A surface that mixes exposed leucines and valines with open loop backbone and charged side chains poses an awkward problem: a binder has to cover the greasy parts while compensating any polar groups it strips of water. Here that surface belonged to a DUF1830 domain-containing protein from Nodosilinea, and the binder was a nanobody. All structures and binding changes came from computational predictions, not measurements.

Target sequence: MAYILSLLATESPTKSTPPLLCYHINDTCTTQIVRVMRASVCHFERIIFAGERILFEAFPDSYLEISSSLLGETLTSQIACRLLQVSEWAEA

Starting nanobody: QVQLQESGGGLVQAGGSLRLSCAASGNTSRINFRGWYRQAPGKEREFVAGIIRPGFPFYADSVKGRFTISRDNAKNTVYLQMNSLKPEDTAVYYCAVRAPLPDDPYGSARYWGQGTQVTVSS

The predicted pose of the binder on its target:
């Protein structure tokens, strides 16, 4: 299952600088909670099951916080959203 | 530069179907995202459905199971098949595409269509 969430879309269709379009896949066997963060503020949060993909928009200075739980321990990592841009897809 | 031409909007009764089309022209070879957004009066523009270059489709939760996005790469066209339409689907629907900027390999541009009105009556 795949979907896109955008909490950062602008009202104006003529803006010249869009937010980043970002992609994340949960390629682990554990459930993840992902949060799009900017300046320590959570702009959206989503539960991402194993094998699911999300496509989302983010401000350029945002990061994705990824939390998972294994045997009662919470493991959290952070990735700058610039590194998750769809524009980084390789040509096939 | 990419130009987008939307078509297929209109008035339909609840439970009905419409198919939107968005034909792209211009520098289309680097498009890596095609999709649809919508905006109802007094609301912010929201994502509806999109498809990225490898062919993965994405849907907003509110339309899953009712809407299907597809593309025809030979025609540079993306489609939105809207089934089981509800009055809450009433909005202006905008086609959008993204492509890398020619002078900035880390930046991208988003291009919008003019919008097409979809009105679902009860």
């Amino acid at each position: 299952m795949a979907y896109i969430l955008s909490l950062l879309a602008t009202e104006s269709p003529t803006k010249s600088t869009p937010p980043l379009l970002c992609y994340h896949i949960n390629d682990t066997c554990t459930t993840q909670i992902v949060r799009v963060m900017r300046a320590s503020v959570c702009h959206f949060e989503r539960i991402i099951f194993a094998g699911e993909r999300i496509l989302f928009e983010a401000f350029p200075d945002s990061y994705l916080e990824i939390s998972s739980s294994l045997l009662g321990e919470t493991l959290t990592s952070q990735i700058a959203c610039r590194l998750l841009q769809v524009s980084e897809w390789a040509e096939a | 530069q990419v130009q987008l031409q939307e078509s297929g909007g209109g008035l339909v009764q609840a439970g009905g179907s419409l198919r939107l089309s968005c034909a792209a022209s211009g520098n289309t070879s680097r498009i890596n995202f095609r999709g649809w957004y919508r905006q109802a009066p007094g609301k912010e523009r929201e994502f509806v459905a999109g498809i990225i270059r490898p062919g993965f489709p994405f849907y907003a939760d509110s339309v899953k199971g009712r809407f299907t996005i597809s593309r025809d790469n030979a025609k540079n066209t993306v489609y939105l098949q809207m089934n089981s339409l509800k009055p809450e689907d009433t909005a202006v629907y905008y086609c959008a595409v993204r492509a890398p900027l020619p002078d900035d390999p880390y930046g991208s541009a988003r291009y919008w269509g003019q919008g097409t009105q979809v009105t679902v009556s009860s």

## Trial 1: Two CDR3 arginines

R98Y+R110W increased predicted affinity. Both arginines had formed salt bridges with target Glu57. Tyr98 instead packed against target Leu20, Leu21 and Val86 and hydrogen-bonded to Gln85 and the Leu21 backbone. Trp110 lay against the same leucine and bonded to the target's Pro19 backbone. Rings with polar groups probably suited this mix of hydrocarbon and exposed backbone, though neither mutation was tested alone. The pair became the running best.

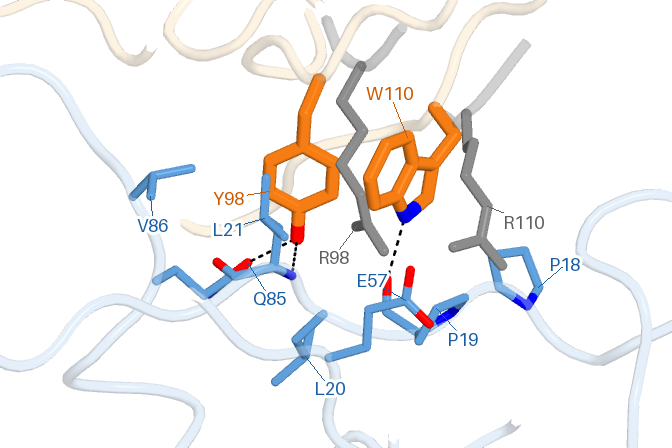
R98Y+R110W beside target Pro19, Leu21, Glu57 and Gln85, with old side chains gray, new ones orange and target residues blue. Only one of the repeated predictions is pictured each time, with dashes for its possible hydrogen bonds; only those that persist from model to model count as bonds in the text.

## Trial 2: Positions 33 and 52

With F33W+I52F, the modelled interface deteriorated. Trp33 kept the contacts with target Leu21 and Leu55 and added Leu5, while Phe52 traded target Trp89 for Tyr3 and Val86. The nanobody shifted, and its Tyr37 lost a hydrogen bond to target Glu57, suggesting that the extra bulk did not fit the original seating.

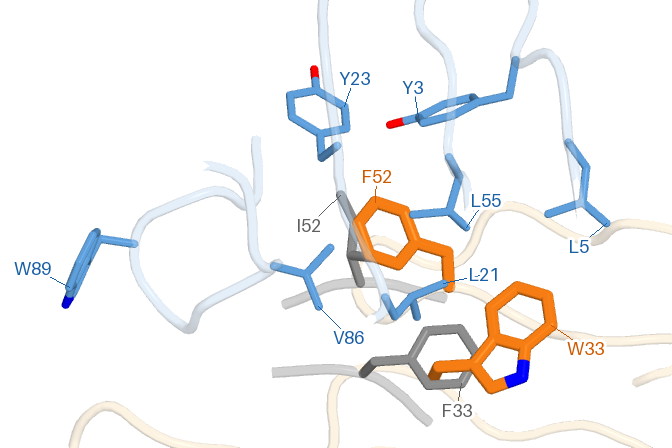
F33W+I52F among target Leu21, Tyr23, Leu55 and Val86.

## Trial 3: The CDR2 aromatics

F56I+F58V+Y59V sharply reduced predicted binding. Phe58 had spanned target Ala2, Tyr3, Tyr23, Arg53, Ile54 and Leu55, whereas valine reached only Ala2, Ile4 and Leu55. Ile56 merely grazed target Arg53, and position 59 stayed peripheral. Losing the broad Phe58 ring was the likeliest cause, although it was not isolated.

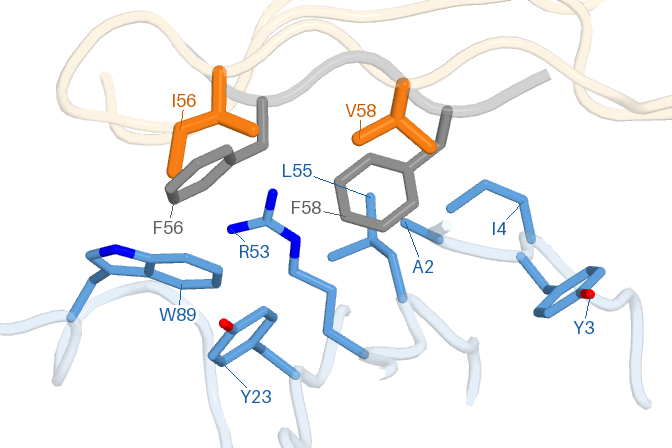
F56I and F58V near target Ala2, Tyr23, Arg53 and Leu55.

## Trial 4: Asn32 in CDR1

N32I caused a large decrease in predicted affinity. Isoleucine touched target Val86 and Ser87 just as asparagine had, while binder Ile52 and Pro54 lost contact with target Trp89. Those changes hardly explained so large a drop. Possibly the target loop needed a polar amide beside its backbone.

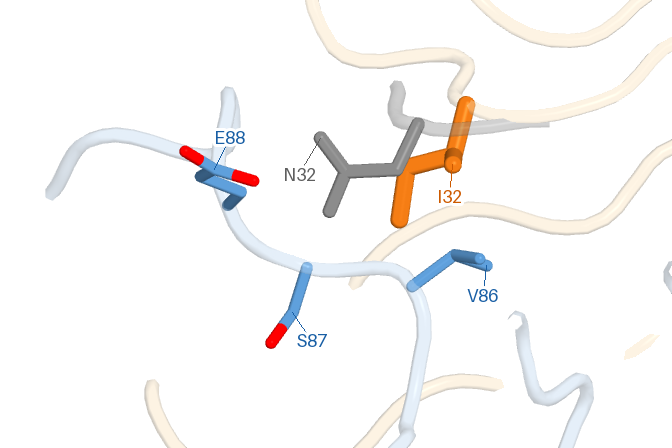
N32I next to target Val86, Ser87 and Glu88.

## Trial 5: Rings at 56 and 98

The modelled interface deteriorated badly with F56Y+Y98H. His98 retained only target Leu21, losing tyrosine's hydrogen bonds and wider packing. Residue 56 moved from target Arg53 to Tyr23 as the binder repositioned. Histidine may have been too short to bridge the two target segments that Tyr98 had joined.

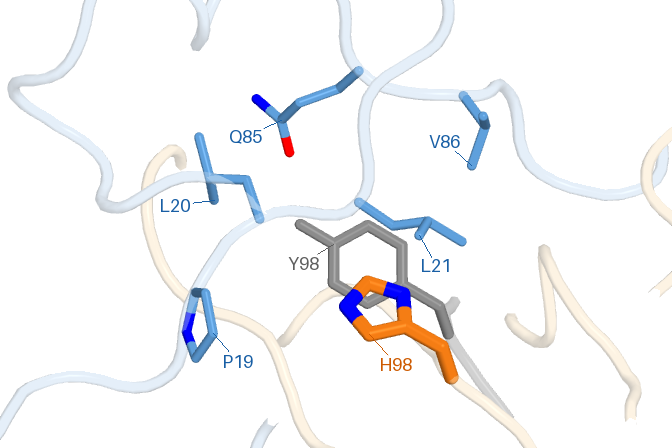
Y98H with target Leu20, Leu21, Gln85 and Val86.

## Trial 6: Pro54 in CDR2

P54I left predicted binding essentially unchanged. Proline had rested on target Trp89, and isoleucine lay against Ala90 and Glu91 instead. This looked like an even exchange along the target's C-terminal tail, and the running best kept proline.

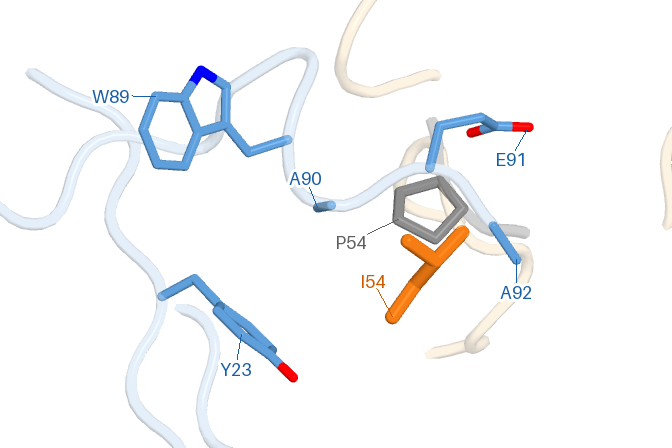
P54I alongside target Trp89, Ala90 and Glu91.

## Trial 7: Phenylalanine at 110

Predicted affinity held about level with W110F. Phenylalanine could not make tryptophan's hydrogen bond to the target Pro19 backbone, but it still covered Leu21. That bond therefore seemed dispensable. Trp110 stayed.

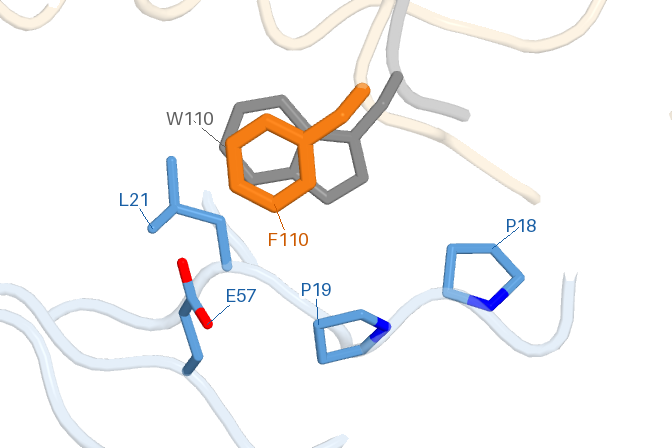
W110F near target Pro19, Leu21 and Glu57.

## Trial 8: Positions 32 and 57

N32I+P57L greatly reduced predicted binding. The variant could not be placed reliably, so its contacts were unknown. Binder Pro57 had only brushed target Ala2, and since N32I had already been costly alone, little could be concluded about the leucine.

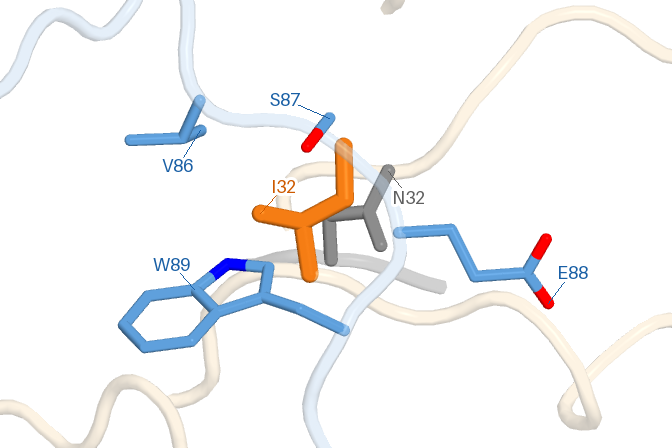
N32I with target Val86, Ser87, Glu88 and Trp89.

## Trial 9: Positions 58 and 98

Predicted affinity fell steeply with F58P+Y98I, and no dependable binding geometry emerged. The mutations removed both the ring lying across target Tyr23 and Leu55 and the tyrosine linking target Leu21 to Gln85. Proline might also have distorted the binder's backbone, but these effects could not be separated.

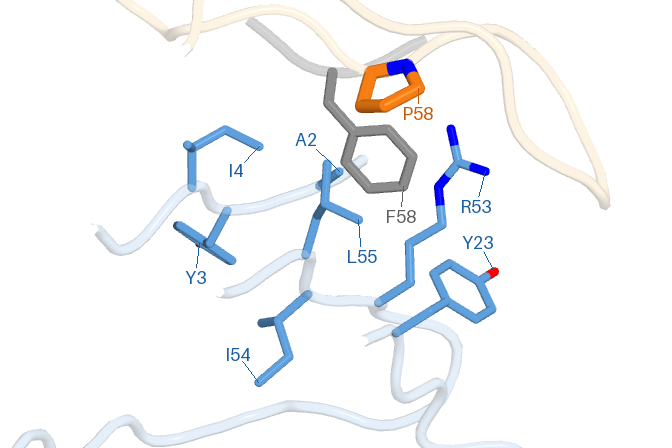
F58P among target Ala2, Tyr23, Arg53 and Leu55.

## Trial 10: A mutation in each CDR

F33V+F58L+Y106S made the modelled interface much worse and left the binder's placement uncertain. Phe33 had covered target Leu21 and Leu55, Phe58 the adjoining strand surface, and Tyr106 had just reached target Gln85. Smaller side chains presumably covered too little of this hydrophobic face.

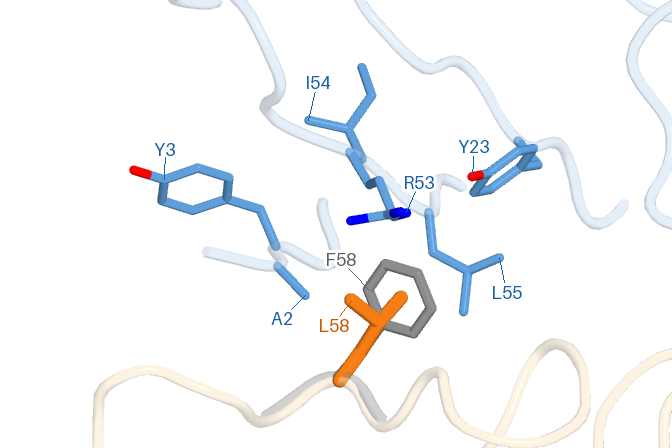
F58L, overlaid on the earlier design's pose, with target Tyr23, Arg53 and Leu55.

## Trial 11: Positions 32, 53 and 98

After N32L+R53I+Y98N, predicted binding was severely reduced, with no trustworthy arrangement to inspect. Binder Arg53 had only skimmed target Glu88 and Glu91. Losing the Asn32 amide and the Tyr98 ring seemed the more plausible explanation, in line with earlier trials.

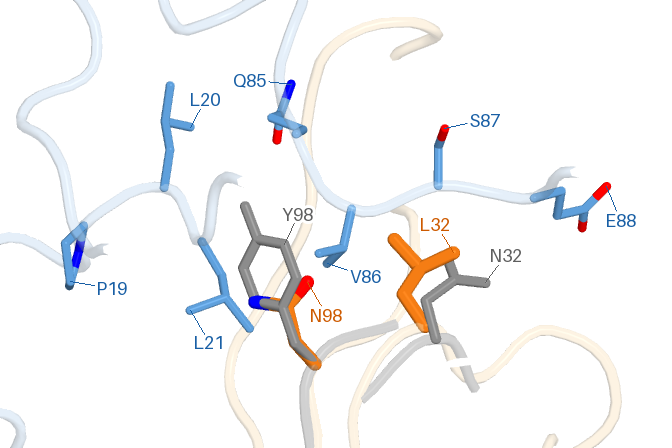
N32L and Y98N, superimposed on the earlier design's pose, near target Leu21, Gln85, Val86 and Ser87.

## Trial 12: Tyrosine at 110

W110Y made no appreciable difference to predicted affinity. Tyrosine gave up target Pro19 and Leu21 but packed against Glu57 and hydrogen-bonded to it. The position apparently accepted different aromatics through different contacts, and tryptophan was retained.

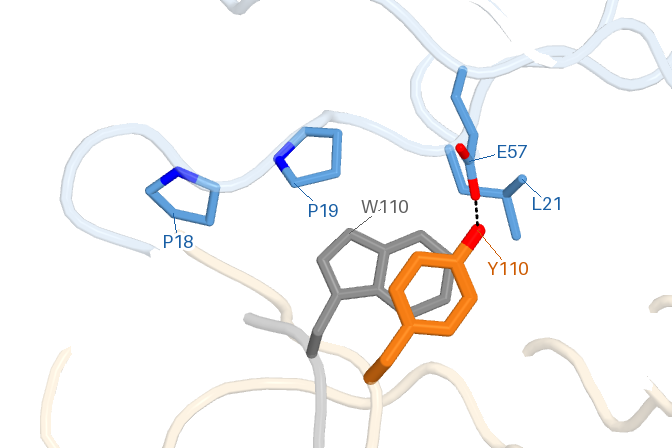
W110Y beside target Pro19, Leu21 and Glu57.

## Trial 13: Positions 56 and 110

F56Y+W110R decreased predicted affinity. Tyr56 still lay against target Arg53, and Arg110 recovered its salt bridge with target Glu57 at the expense of the Pro19 and Leu21 contacts. The binder also moved, and Tyr98 lost target Leu20 and its bond to the Leu21 backbone. The charge pair apparently did not repay those losses, although Tyr56 may have contributed to them.

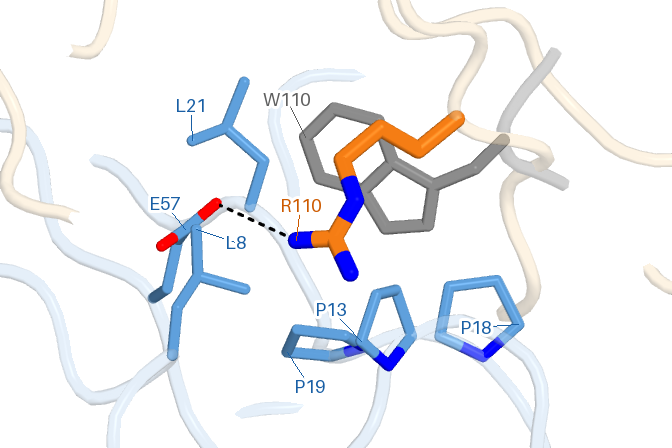
W110R with target Pro18, Pro19, Leu21 and Glu57.

## Trial 14: Ser108 in CDR3

The modelled interface improved with S108Y. Serine had scarcely reached target Gln85, whereas tyrosine lay along Pro18, Pro19 and Leu20 and hydrogen-bonded to the Pro18 backbone. Proline rings pack well against aromatic faces, which probably helped tyrosine make use of this loop. Tyr108 joined Tyr98 and Trp110 in the running best.

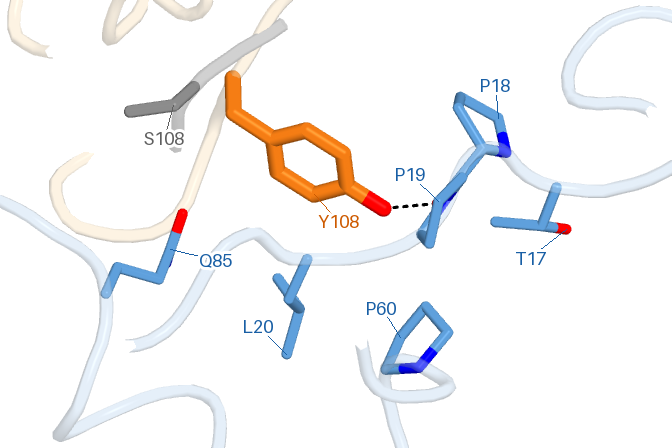
S108Y near target Pro18, Pro19, Leu20 and Gln85.

## Trial 15: Aspartate at 56

With F56D, predicted binding stayed about the same. Phenylalanine's packing against target Arg53 became a salt bridge, while binder Tyr106 lost contact with target Arg82. The attraction may only have offset lost packing and the cost of shedding water. The mutation was not adopted in this trial.

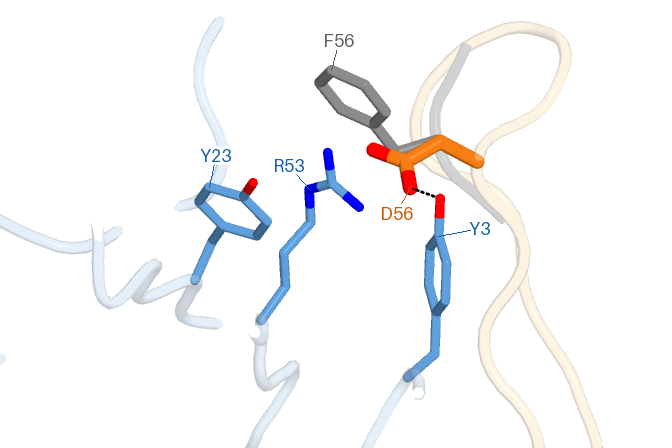
F56D beside target Tyr3, Tyr23 and Arg53.

## Trial 16: Positions 54, 56 and 100

P54K+F56D+P100S improved predicted binding. Lys54 packed against target Glu91, which proline had hardly reached. Binder Asp56 and Pro57 both made backbone hydrogen bonds with target Arg53, and Ser100 lightly touched target Glu88 where proline had lacked a steady partner.

Since F56D alone had been neutral, the gain presumably required at least one proline replacement. Lysine suited the acidic tail, and freer loops may have settled more comfortably. All three mutations entered the running best.

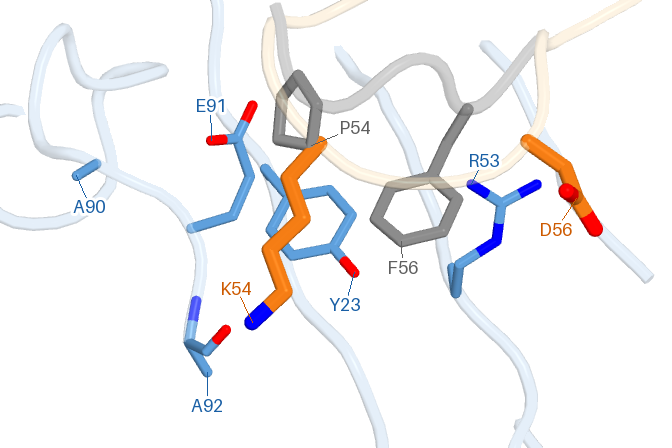
P54K and F56D with target Tyr23, Arg53 and Glu91.

## Trial 17: Positions 30 and 98

R30S+Y98V lowered predicted affinity. Residue 30 remained at the fringe of target Glu88. Val98 kept target Leu21 but lost Leu20, Val86 and tyrosine's hydrogen bonds, again suggesting that hydrophobicity alone was not enough here. Neither mutation was kept.

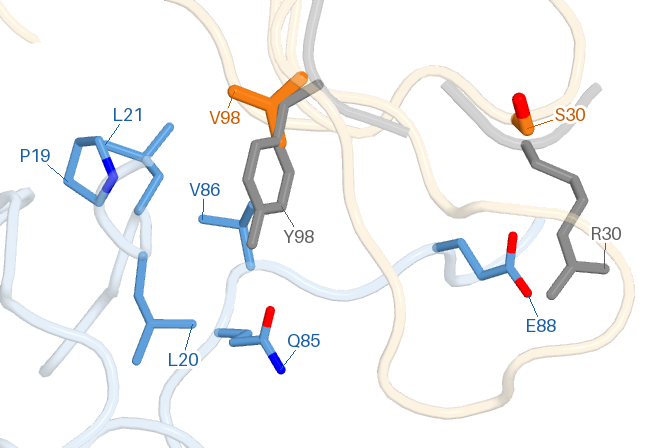
R30S+Y98V near target Leu21, Gln85, Val86 and Glu88.

## What the predictions favor

The best design came from trial 16 and carried P54K+F56D+R98Y+P100S+S108Y+R110W. Its predicted binding was far better than the starting nanobody's, although confidence in the modelled interface was only moderate.

Final nanobody: QVQLQESGGGLVQAGGSLRLSCAASGNTSRINFRGWYRQAPGKEREFVAGIIRKGDPFYADSVKGRFTISRDNAKNTVYLQMNSLKPEDTAVYYCAVYASLPDDPYGYAWYWGQGTQVTVSS

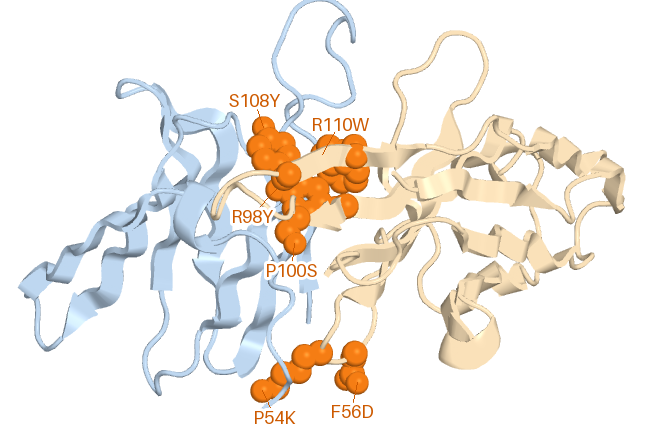
The whole final complex, with the target pale blue, the binder pale orange and side chains that differ from the start as orange spheres.

The predictions favor a binder that covers the target's Pro18 to Leu21 stretch with CDR3 aromatics. Tyrosines at 98 and 108 combined packing with hydrogen bonds to the target backbone, while position 110 accepted tryptophan, phenylalanine or tyrosine. Binder Phe33 and Phe58 covered the strands around target Leu55 and appear worth keeping, though they were only mutated in combinations. Binder position 32 favored asparagine, which in the final model bonded to the backbone of target Val86 and Glu88.

Charge fitted at the edge, with Lys54 near target Glu91 and Asp56 near target Arg53, in company with Ser100. The predictions argue against shrinking the rings at 58 and 98, enlarging 33 and 52 together, making 32 aliphatic, or giving up aromatic packing for salt bridges to target Glu57.